# A nanobody against an archaeal DUF424 protein

A phenylalanine projects from a helix of the target, an archaeal DUF424 domain-containing protein, and all three binding loops (CDRs) of the starting nanobody meet at its ring. All structures and binding outcomes here are computer predictions, not measurements.

Target: MYLKIHKKQGEAVVAACDRELLGKTLSEGEMEFEVLEKFYGGDLADISRLPAVICEATIANLIGNKVVEKAVEGGFVEKDKIIEIAGVKHAQVIVI

Starting nanobody: QVQLQESGGGLVQAGGSLRLSCAASGRTFSIFIMGWFRKAPGKEREFVAAIHLFADDTYYADSVKGRFAFSRDNAKNTVYLQMNSLKPEDTAVYYCVASENPLFASRSPSSYDYWGQGTQVTVSS

Computed backbone of the complex, before any changes:
């Protein structure tokens, strides 16, 4: 996964995406969404790190079936709160 | 629970300039996109500009590109819209908007979770 941690006014905002998604545009209907390199384009990290990173975050923004399913496994995301865009799962985890 | 407060609207002659400001308050850590829409009488709300607050990527409607410039204060939750070379067609109520979803840099009003009360911009010929 790509993993980037944004620090803003003492908050930790985590952006994580599946490897293959970085820089891609997801299109559904009239909406286009870019998996922005400047937001998600951090370090390549093993997906096993995701639970620990989420625990330390204020909010985690997850795009991709692998990262979202990992977060569901860890109990961070309820399945009914997952959004799909063009067959790709997206979830936000608010930790505070 | 985010509140948006616009300012900087007013009356200006064609060819003139105005700078709009929007200050966000409340739980702003969850805001990823801020932007501007406008509504002229008898028209639907029109996308003007937006910025992704973490990527610093800016998007413009074609009708304003090259004339309007989006900026922000990095130390504050405040965005600005510099409007140059104003035309009578730019006359509208300008709304600040914000989204809690980093995946949408959309021209659709339904993509935005929060809306300000609006500030009137009137461009006279």
């Amino acid at each position: 996964m790509y993993l980037k941690i944004h620090k803003k006014q003492g908050e930790a905002v985590v952006a994580a995406c599946d490897r293959e998604l970085l820089g891609k545009t997801l299109s559904e209907g009239e909406m286009e969404f870019e998996v922005l390199e400047k937001f998600y384009g951090g370090d390549l990290a093993d997906i096993s790190r995701l639970p620990a990173v989420i625990c330390e975050a204020t909010i985690a923004n997850l795009i991709g079936n692998k990262v979202v399913e990992k977060a569901v496994e860890g109990g961070f995301v309820e399945k009914d709160k997952i959004i799909e865009i063009a067959g790709v799962k997206h979830a936000q985890v608010i930790v505070i | 629970q985010v509140q948006l407060q616009e300012s900087g609207g007013g009356l200006v002659q064609a060819g003139g300039s105005l700078r709009l400001s929007c200050a966000a308050s409340g739980r702003t850590f969850s805001i990823f996109i801020m932007g501007w829409f406008r509504k002229a009488p008898g028209k639907e709300r029109e996308f003007v500009a937006a910025i992704h607050l973490f990527a610093d990527d800016t998007y413009y409607a074609d009708s304003v590109k090259g004339r309007f410039a989006f900026s922000r204060d990095n130390a504050k939750n405040t965005v600005y819209l510099q409007m140059n070379s104003l035309k009578p067609e730019d006359t509208a109520v300008y709304y600040c908007v914000a989204s809690e979803n980093p995946l949408f840099a959309s021209r659709s009003p339904s993509s935005y979770d929060y809306w300000g009360q609006g500030t009137q911009v009137t461009v006279s010929s």

Numbering runs sequentially along each chain, without an antibody scheme. That ring is target Phe39, met by the binder's Phe32 in CDR1, His52 and Phe54 in CDR2, and Pro102 in CDR3. Each mutant is built on the running best and compared with it.

## 1. F54Y + S106G

Binder Phe54 rests against target His6, Lys8, Val13 and Phe39, while Ser106 in CDR3 only grazes target Met31. What happens if the first gains a hydroxyl and the second loses its side chain?

Predicted binding is improved, and this mutant becomes the running best. Tyr54 keeps His6, Val13 and Phe39, and Gly106 makes no lasting contact. Tyrosine may suit a patch that is partly greasy and partly polar, but the paired swaps cannot be credited separately.

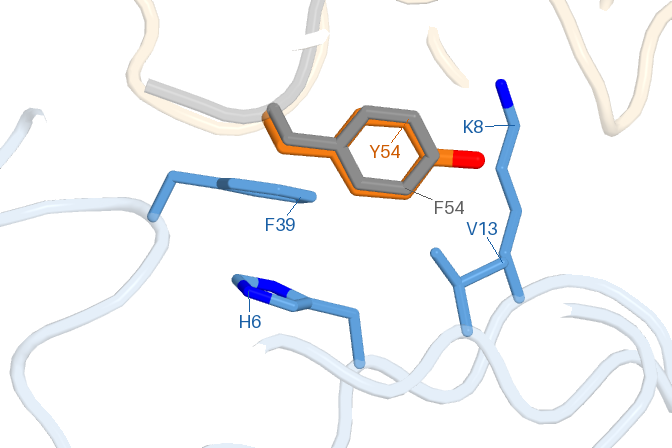
F54Y beside target His6, Lys8, Val13 and Phe39, with the old side chain gray, the new one orange and target residues blue. These views use one predicted model apiece and draw its polar contacts as dashes; the text counts only contacts that most of the models share.

## 2. F32L

Binder Phe32 lies against target Val13, Phe39, Ile59 and Asn61. Can leucine, also hydrophobic, stand in for it?

The swap is predicted to weaken binding and is dropped. Leu32 only brushes Phe39 and Asn61. CDR3's contacts shift too, with Pro102 leaving target Phe39 for Phe33. Leucine probably lacks the reach and flat face to span this patch.

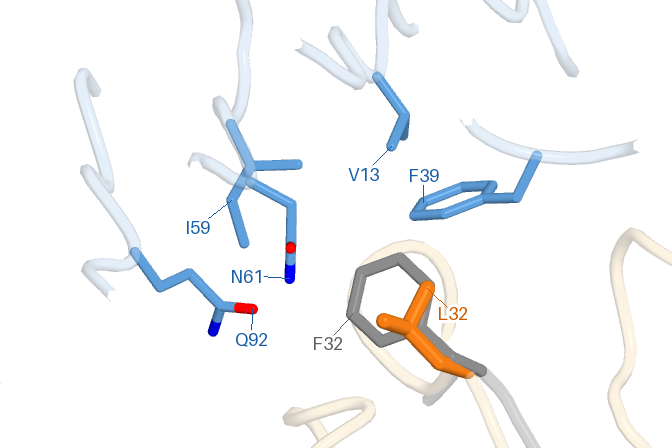
F32L among target Val13, Phe39, Ile59, Asn61 and Gln92.

## 3. F29G

Another CDR1 ring, Phe29, covers target Glu11, Thr58, Ile59 and Ile94. What does removing it do?

Predicted binding is essentially unchanged, so the running best keeps Phe29. Gly29 just skims Glu11 and Ile59, but binder Arg27 gains a salt bridge to Glu11 and a hydrogen bond to the target's Val95 backbone. Such polar contacts may offset the lost packing.

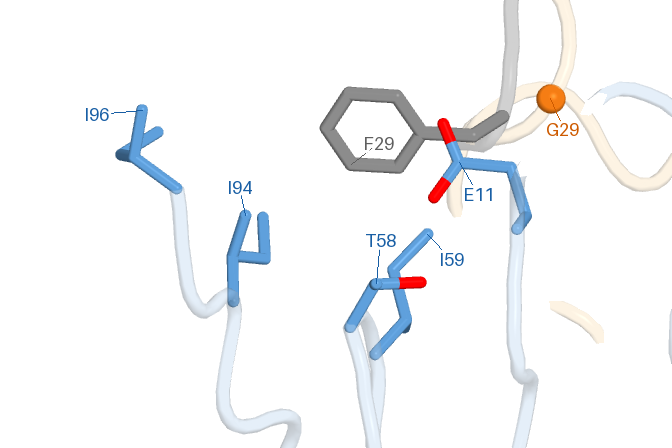
F29G near target Glu11, Thr58, Ile59, Ile94 and Ile96.

## 4. Y54S

Binder Tyr54 sits against target His6, Val13 and Phe39. Is serine, a hydroxyl without the ring, enough?

This mutant ranks far worse and is discarded. It cannot be placed reliably on the target, so there are no new contacts to read. Serine is presumably too short to cover Val13 and Phe39 together.

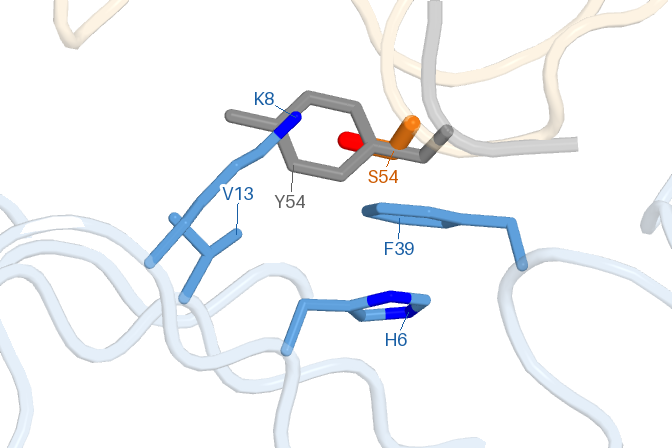
Y54S with target His6, Lys8, Val13 and Phe39.

## 5. E100R

Glu100 in CDR3 makes a backbone hydrogen bond to target Gln92. How does reversing its charge play out?

The swap is expected to enhance affinity, and Arg100 enters the running best. The backbone bond persists, and binder Leu103 gains packing against target Ile63, although binder Asp57 now lies near the like-charged target Glu34. Arginine finds no salt bridge, so its own contacts do not explain the gain.

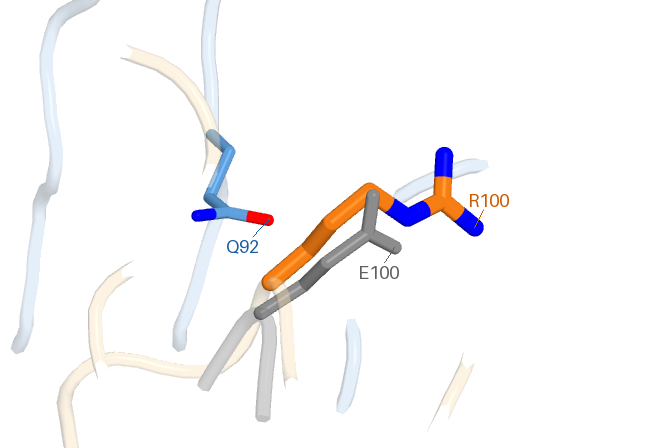
E100R next to target Gln92.

## 6. F32I + L103N

Binder Phe32 spans target Val13, Phe39, Ile59 and Asn61, while Leu103 in CDR3 nestles among target Phe33, Tyr40, Ile63 and His90. How do isoleucine and asparagine fare in their places?

The modelled interface deteriorates sharply, and neither swap is kept. Ile32 makes only glancing contact with Phe39 and Asn61, and Asn103 with target Met31, Glu32 and Phe33. A new hydrogen bond from binder Asn101 to His90 apparently cannot replace the hydrophobic packing, though either swap could account for the loss.

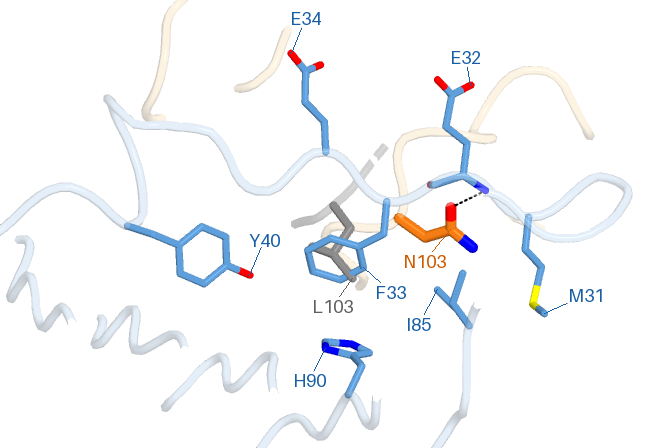
L103N amid target Met31, Glu32, Phe33, Glu34, Tyr40, Ile85 and His90.

## 7. H52D + Y54L

In CDR2, His52 leans on target Leu36 and Phe39, and Tyr54 on His6, Lys8, Val13 and Phe39. What if these rings become aspartate and leucine?

Predicted binding is greatly reduced, and the pair is set aside. No dependable binding arrangement emerges. A charge beside Leu36 and the loss of rings around Phe39 are both plausible causes, and this mutant cannot separate them.

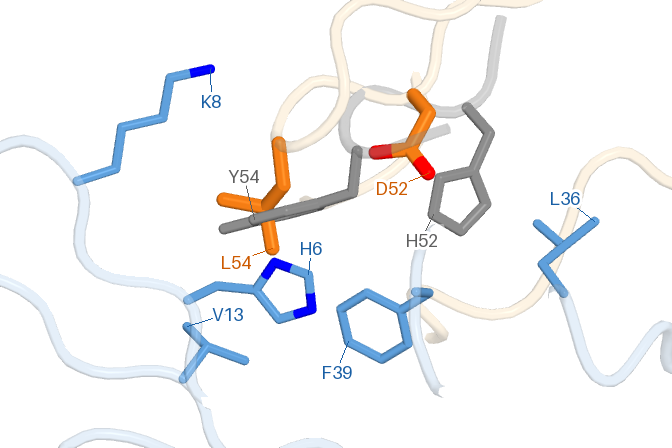
H52D + Y54L with target His6, Lys8, Val13, Leu36 and Phe39.

## 8. Y54R

Arginine is long and ends in a flat group that can stack on rings. Could it take over binder Tyr54's contacts with target His6, Lys8, Val13 and Phe39?

It ranks much worse, so Tyr54 stays. The complex is too uncertain to interpret, but a positive charge would probably sit poorly between Lys8 and the hydrophobic Val13 and Phe39.

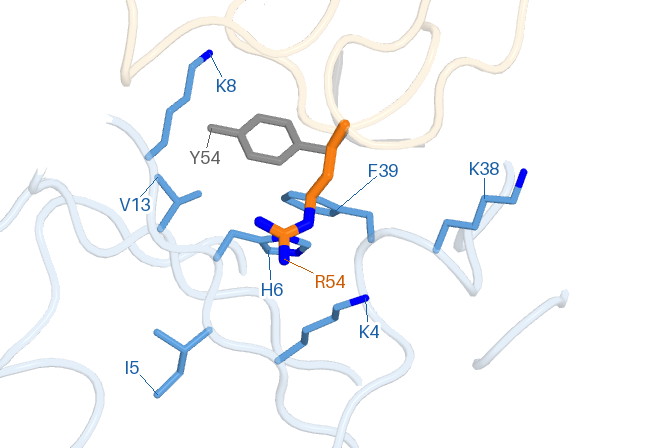
Y54R laid onto the earlier design's pose, near target Lys4, Ile5, His6, Lys8, Val13, Lys38 and Phe39.

## 9. L103R

Binder Leu103 fills the space among target Phe33, Tyr40, Ile63 and His90. How does arginine do there?

The swap is expected to reduce affinity severely and is not kept. The model offers no trustworthy placement for the nanobody. Burying a charge costs it favorable contact with water, so this result and the Asn103 mutant both suggest a pocket that prefers a nonpolar occupant.

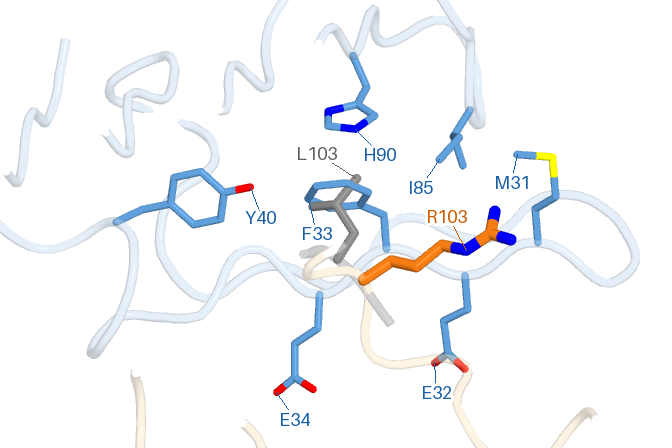
L103R with target Met31, Glu32, Phe33, Glu34, Tyr40, Ile85 and His90.

## 10. Y54D + D57L

Binder Tyr54 touches target His6, Lys8, Val13 and Phe39, while Asp57 forms a salt bridge with target Lys38 and lies near Glu34. What comes of moving the acid to 54 and putting leucine at 57?

Predicted binding is reduced, and the running best stands. Asp54 forms a salt bridge with Lys8 and still touches Phe39, but loses His6 and Val13. Leu57 gives up the Lys38 bridge for faint contact with target Leu36. Pairing with Lys8 may cushion the loss of the ring, though neither swap is isolated here.

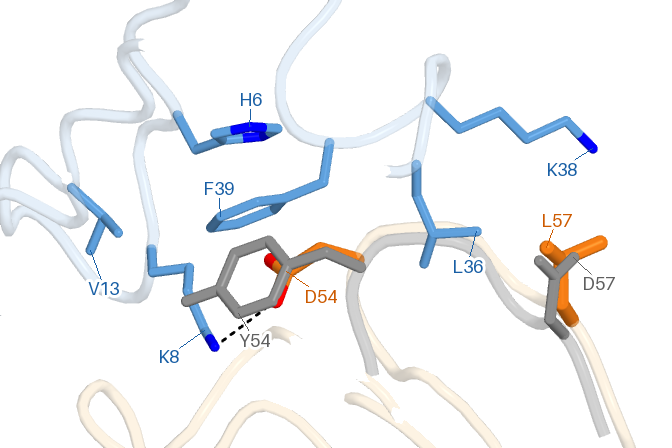
Y54D + D57L among target His6, Lys8, Val13, Leu36, Lys38 and Phe39.

## 11. A105I

Ala105 in CDR3 has no consistent contact with the target. Does a bulkier side chain there matter?

The swap is predicted to strengthen binding and joins the running best. Ile105 makes no regular contact either, and binder Leu103 loses its packing on target Ile63. The contacts leave the gain unexplained, though a branched side chain might steady the loop.

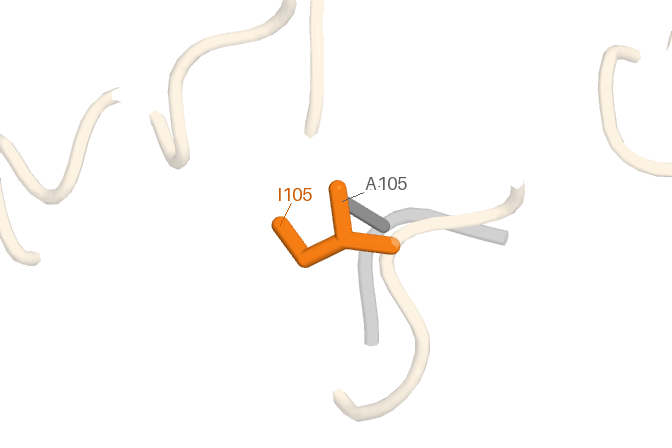
A105I, with no target residue close enough to be drawn.

## 12. F104P

Binder Phe104 lies over target Met31 and Phe33. What does proline, which constrains the backbone, do in this stretch of CDR3?

The modelled interface deteriorates badly, so Phe104 remains. Pro104 touches target Glu32 instead, binder Pro102 leaves target His90, and the backbone hydrogen bond between binder Leu103 and target Glu34 disappears. Proline probably both removes useful packing and bends the loop away from the target's strand.

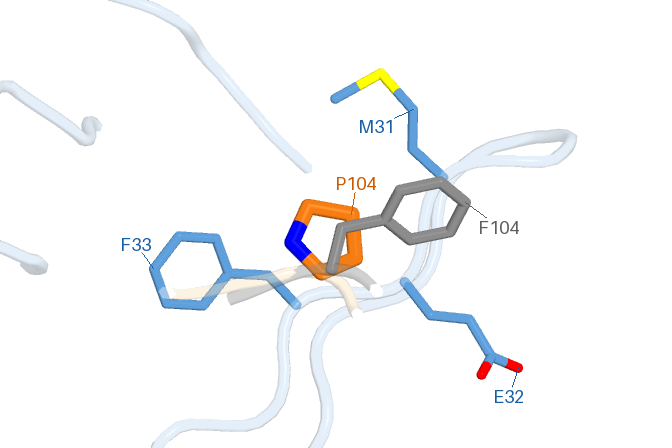
F104P beside target Met31, Glu32 and Phe33.

## 13. Y54F

Binder Tyr54 still contacts target His6, Val13 and Phe39. What follows from restoring the original phenylalanine?

This mutant ranks far worse and is dropped. Its position on the target is unresolved, which is surprising because Phe54 fitted the same patch in the starting design. The hydroxyl appears to matter in the present sequence, but with no hydrogen bond identified for it, the reason is uncertain.

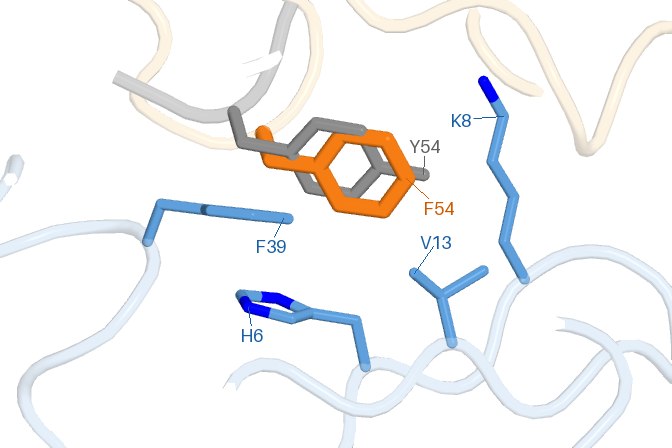
Y54F with target His6, Lys8, Val13 and Phe39.

## 14. F32M

Methionine is hydrophobic and flexible. Can it reproduce binder Phe32's fit against target Val13, Phe39, Ile59 and Asn61?

The swap is predicted to weaken binding greatly, and Phe32 is retained. Met32 holds Phe39 and Ile59 but misses Val13 and Asn61, while CDR3 loses its backbone bond to target Glu34 and its packing on Met31. As with leucine and isoleucine, hydrophobicity seems insufficient without the ring's breadth.

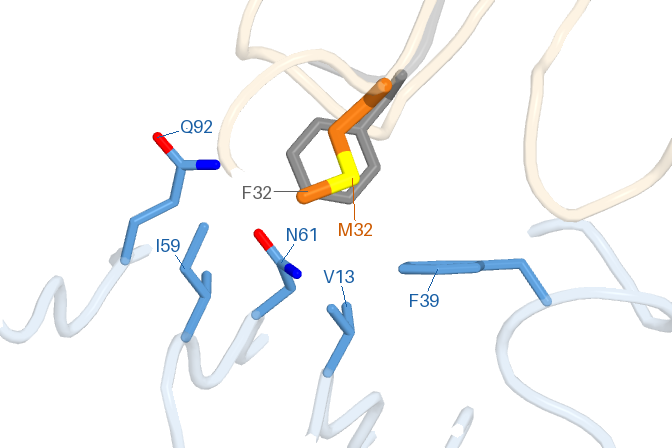
F32M among target Val13, Phe39, Ile59, Asn61 and Gln92.

## 15. D57N

In the current model, binder Asp57 only grazes target Leu36 and shows no bridge to Lys38. What if it keeps its shape but loses its charge?

Predicted binding is improved, and Asn57 is carried forward. It touches Leu36 just as lightly, so the contacts offer no direct explanation. Neutralizing it may ease repulsion from target Glu34, which lay close by in earlier models.

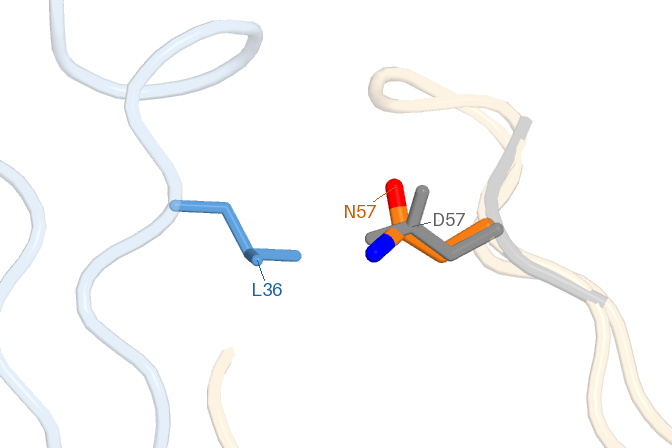
D57N near target Leu36.

## 16. Y54S + R100H

Binder Tyr54 meets target His6, Val13 and Phe39, and Arg100 makes its backbone bond to target Gln92. How do serine and histidine perform together in these places?

The pair is expected to reduce affinity steeply and is not adopted. His100 preserves the backbone bond, but Ser54 reaches only Phe39, and CDR1 makes new hydrogen bonds to target Lys8 and Gln9. Y54S alone also ranked far worse, so it could explain the result, leaving histidine's effect unknown.

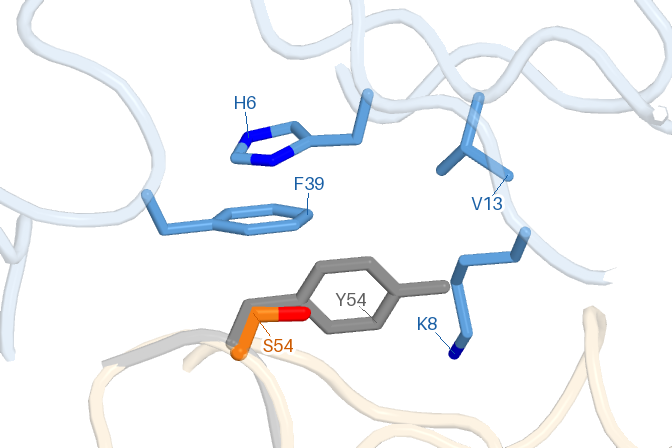
Y54S with target His6, Lys8, Val13 and Phe39.

## The best design and what the target wants

Mutant 15, carrying F54Y + D57N + E100R + A105I + S106G, is the overall best. It ranks far better than the start, and its interface is modelled with confidence.

Final nanobody: QVQLQESGGGLVQAGGSLRLSCAASGRTFSIFIMGWFRKAPGKEREFVAAIHLYADNTYYADSVKGRFAFSRDNAKNTVYLQMNSLKPEDTAVYYCVASRNPLFIGRSPSSYDYWGQGTQVTVSS

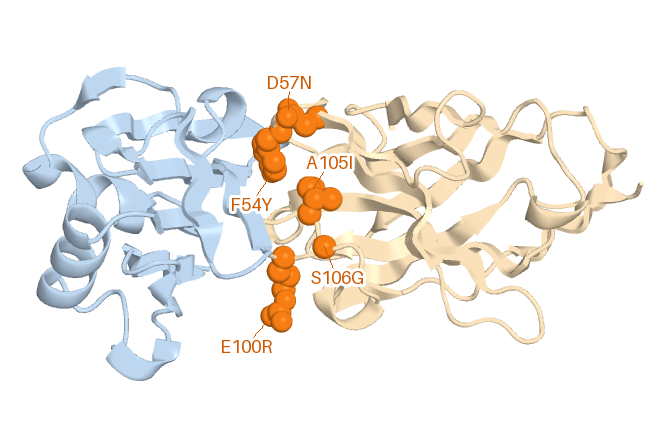
The final complex, with the target pale blue, the binder pale orange and the side chains that differ from the start as orange spheres.

The predictions favor aromatic rings around target Phe39: phenylalanine at binder position 32, reaching across to Val13, Ile59 and Asn61, and tyrosine at 54, against His6 and Val13. His52 and Pro102 complete this cluster, though neither was swapped alone. The ring at 29 appears dispensable.

In CDR3, they favor a nonpolar leucine at 103 among target Phe33, Val35, Tyr40, Ile63 and His90, with its backbone bonded to Glu34, and phenylalanine at 104 over Met31 and Phe33. Around these anchors, Asn57, Arg100 and Ile105 each improve predicted binding without a clear new contact of their own.

The predictions count against non-aromatic replacements at 32, any tested substitute for Tyr54, polar or charged side chains at 103, and proline at 104.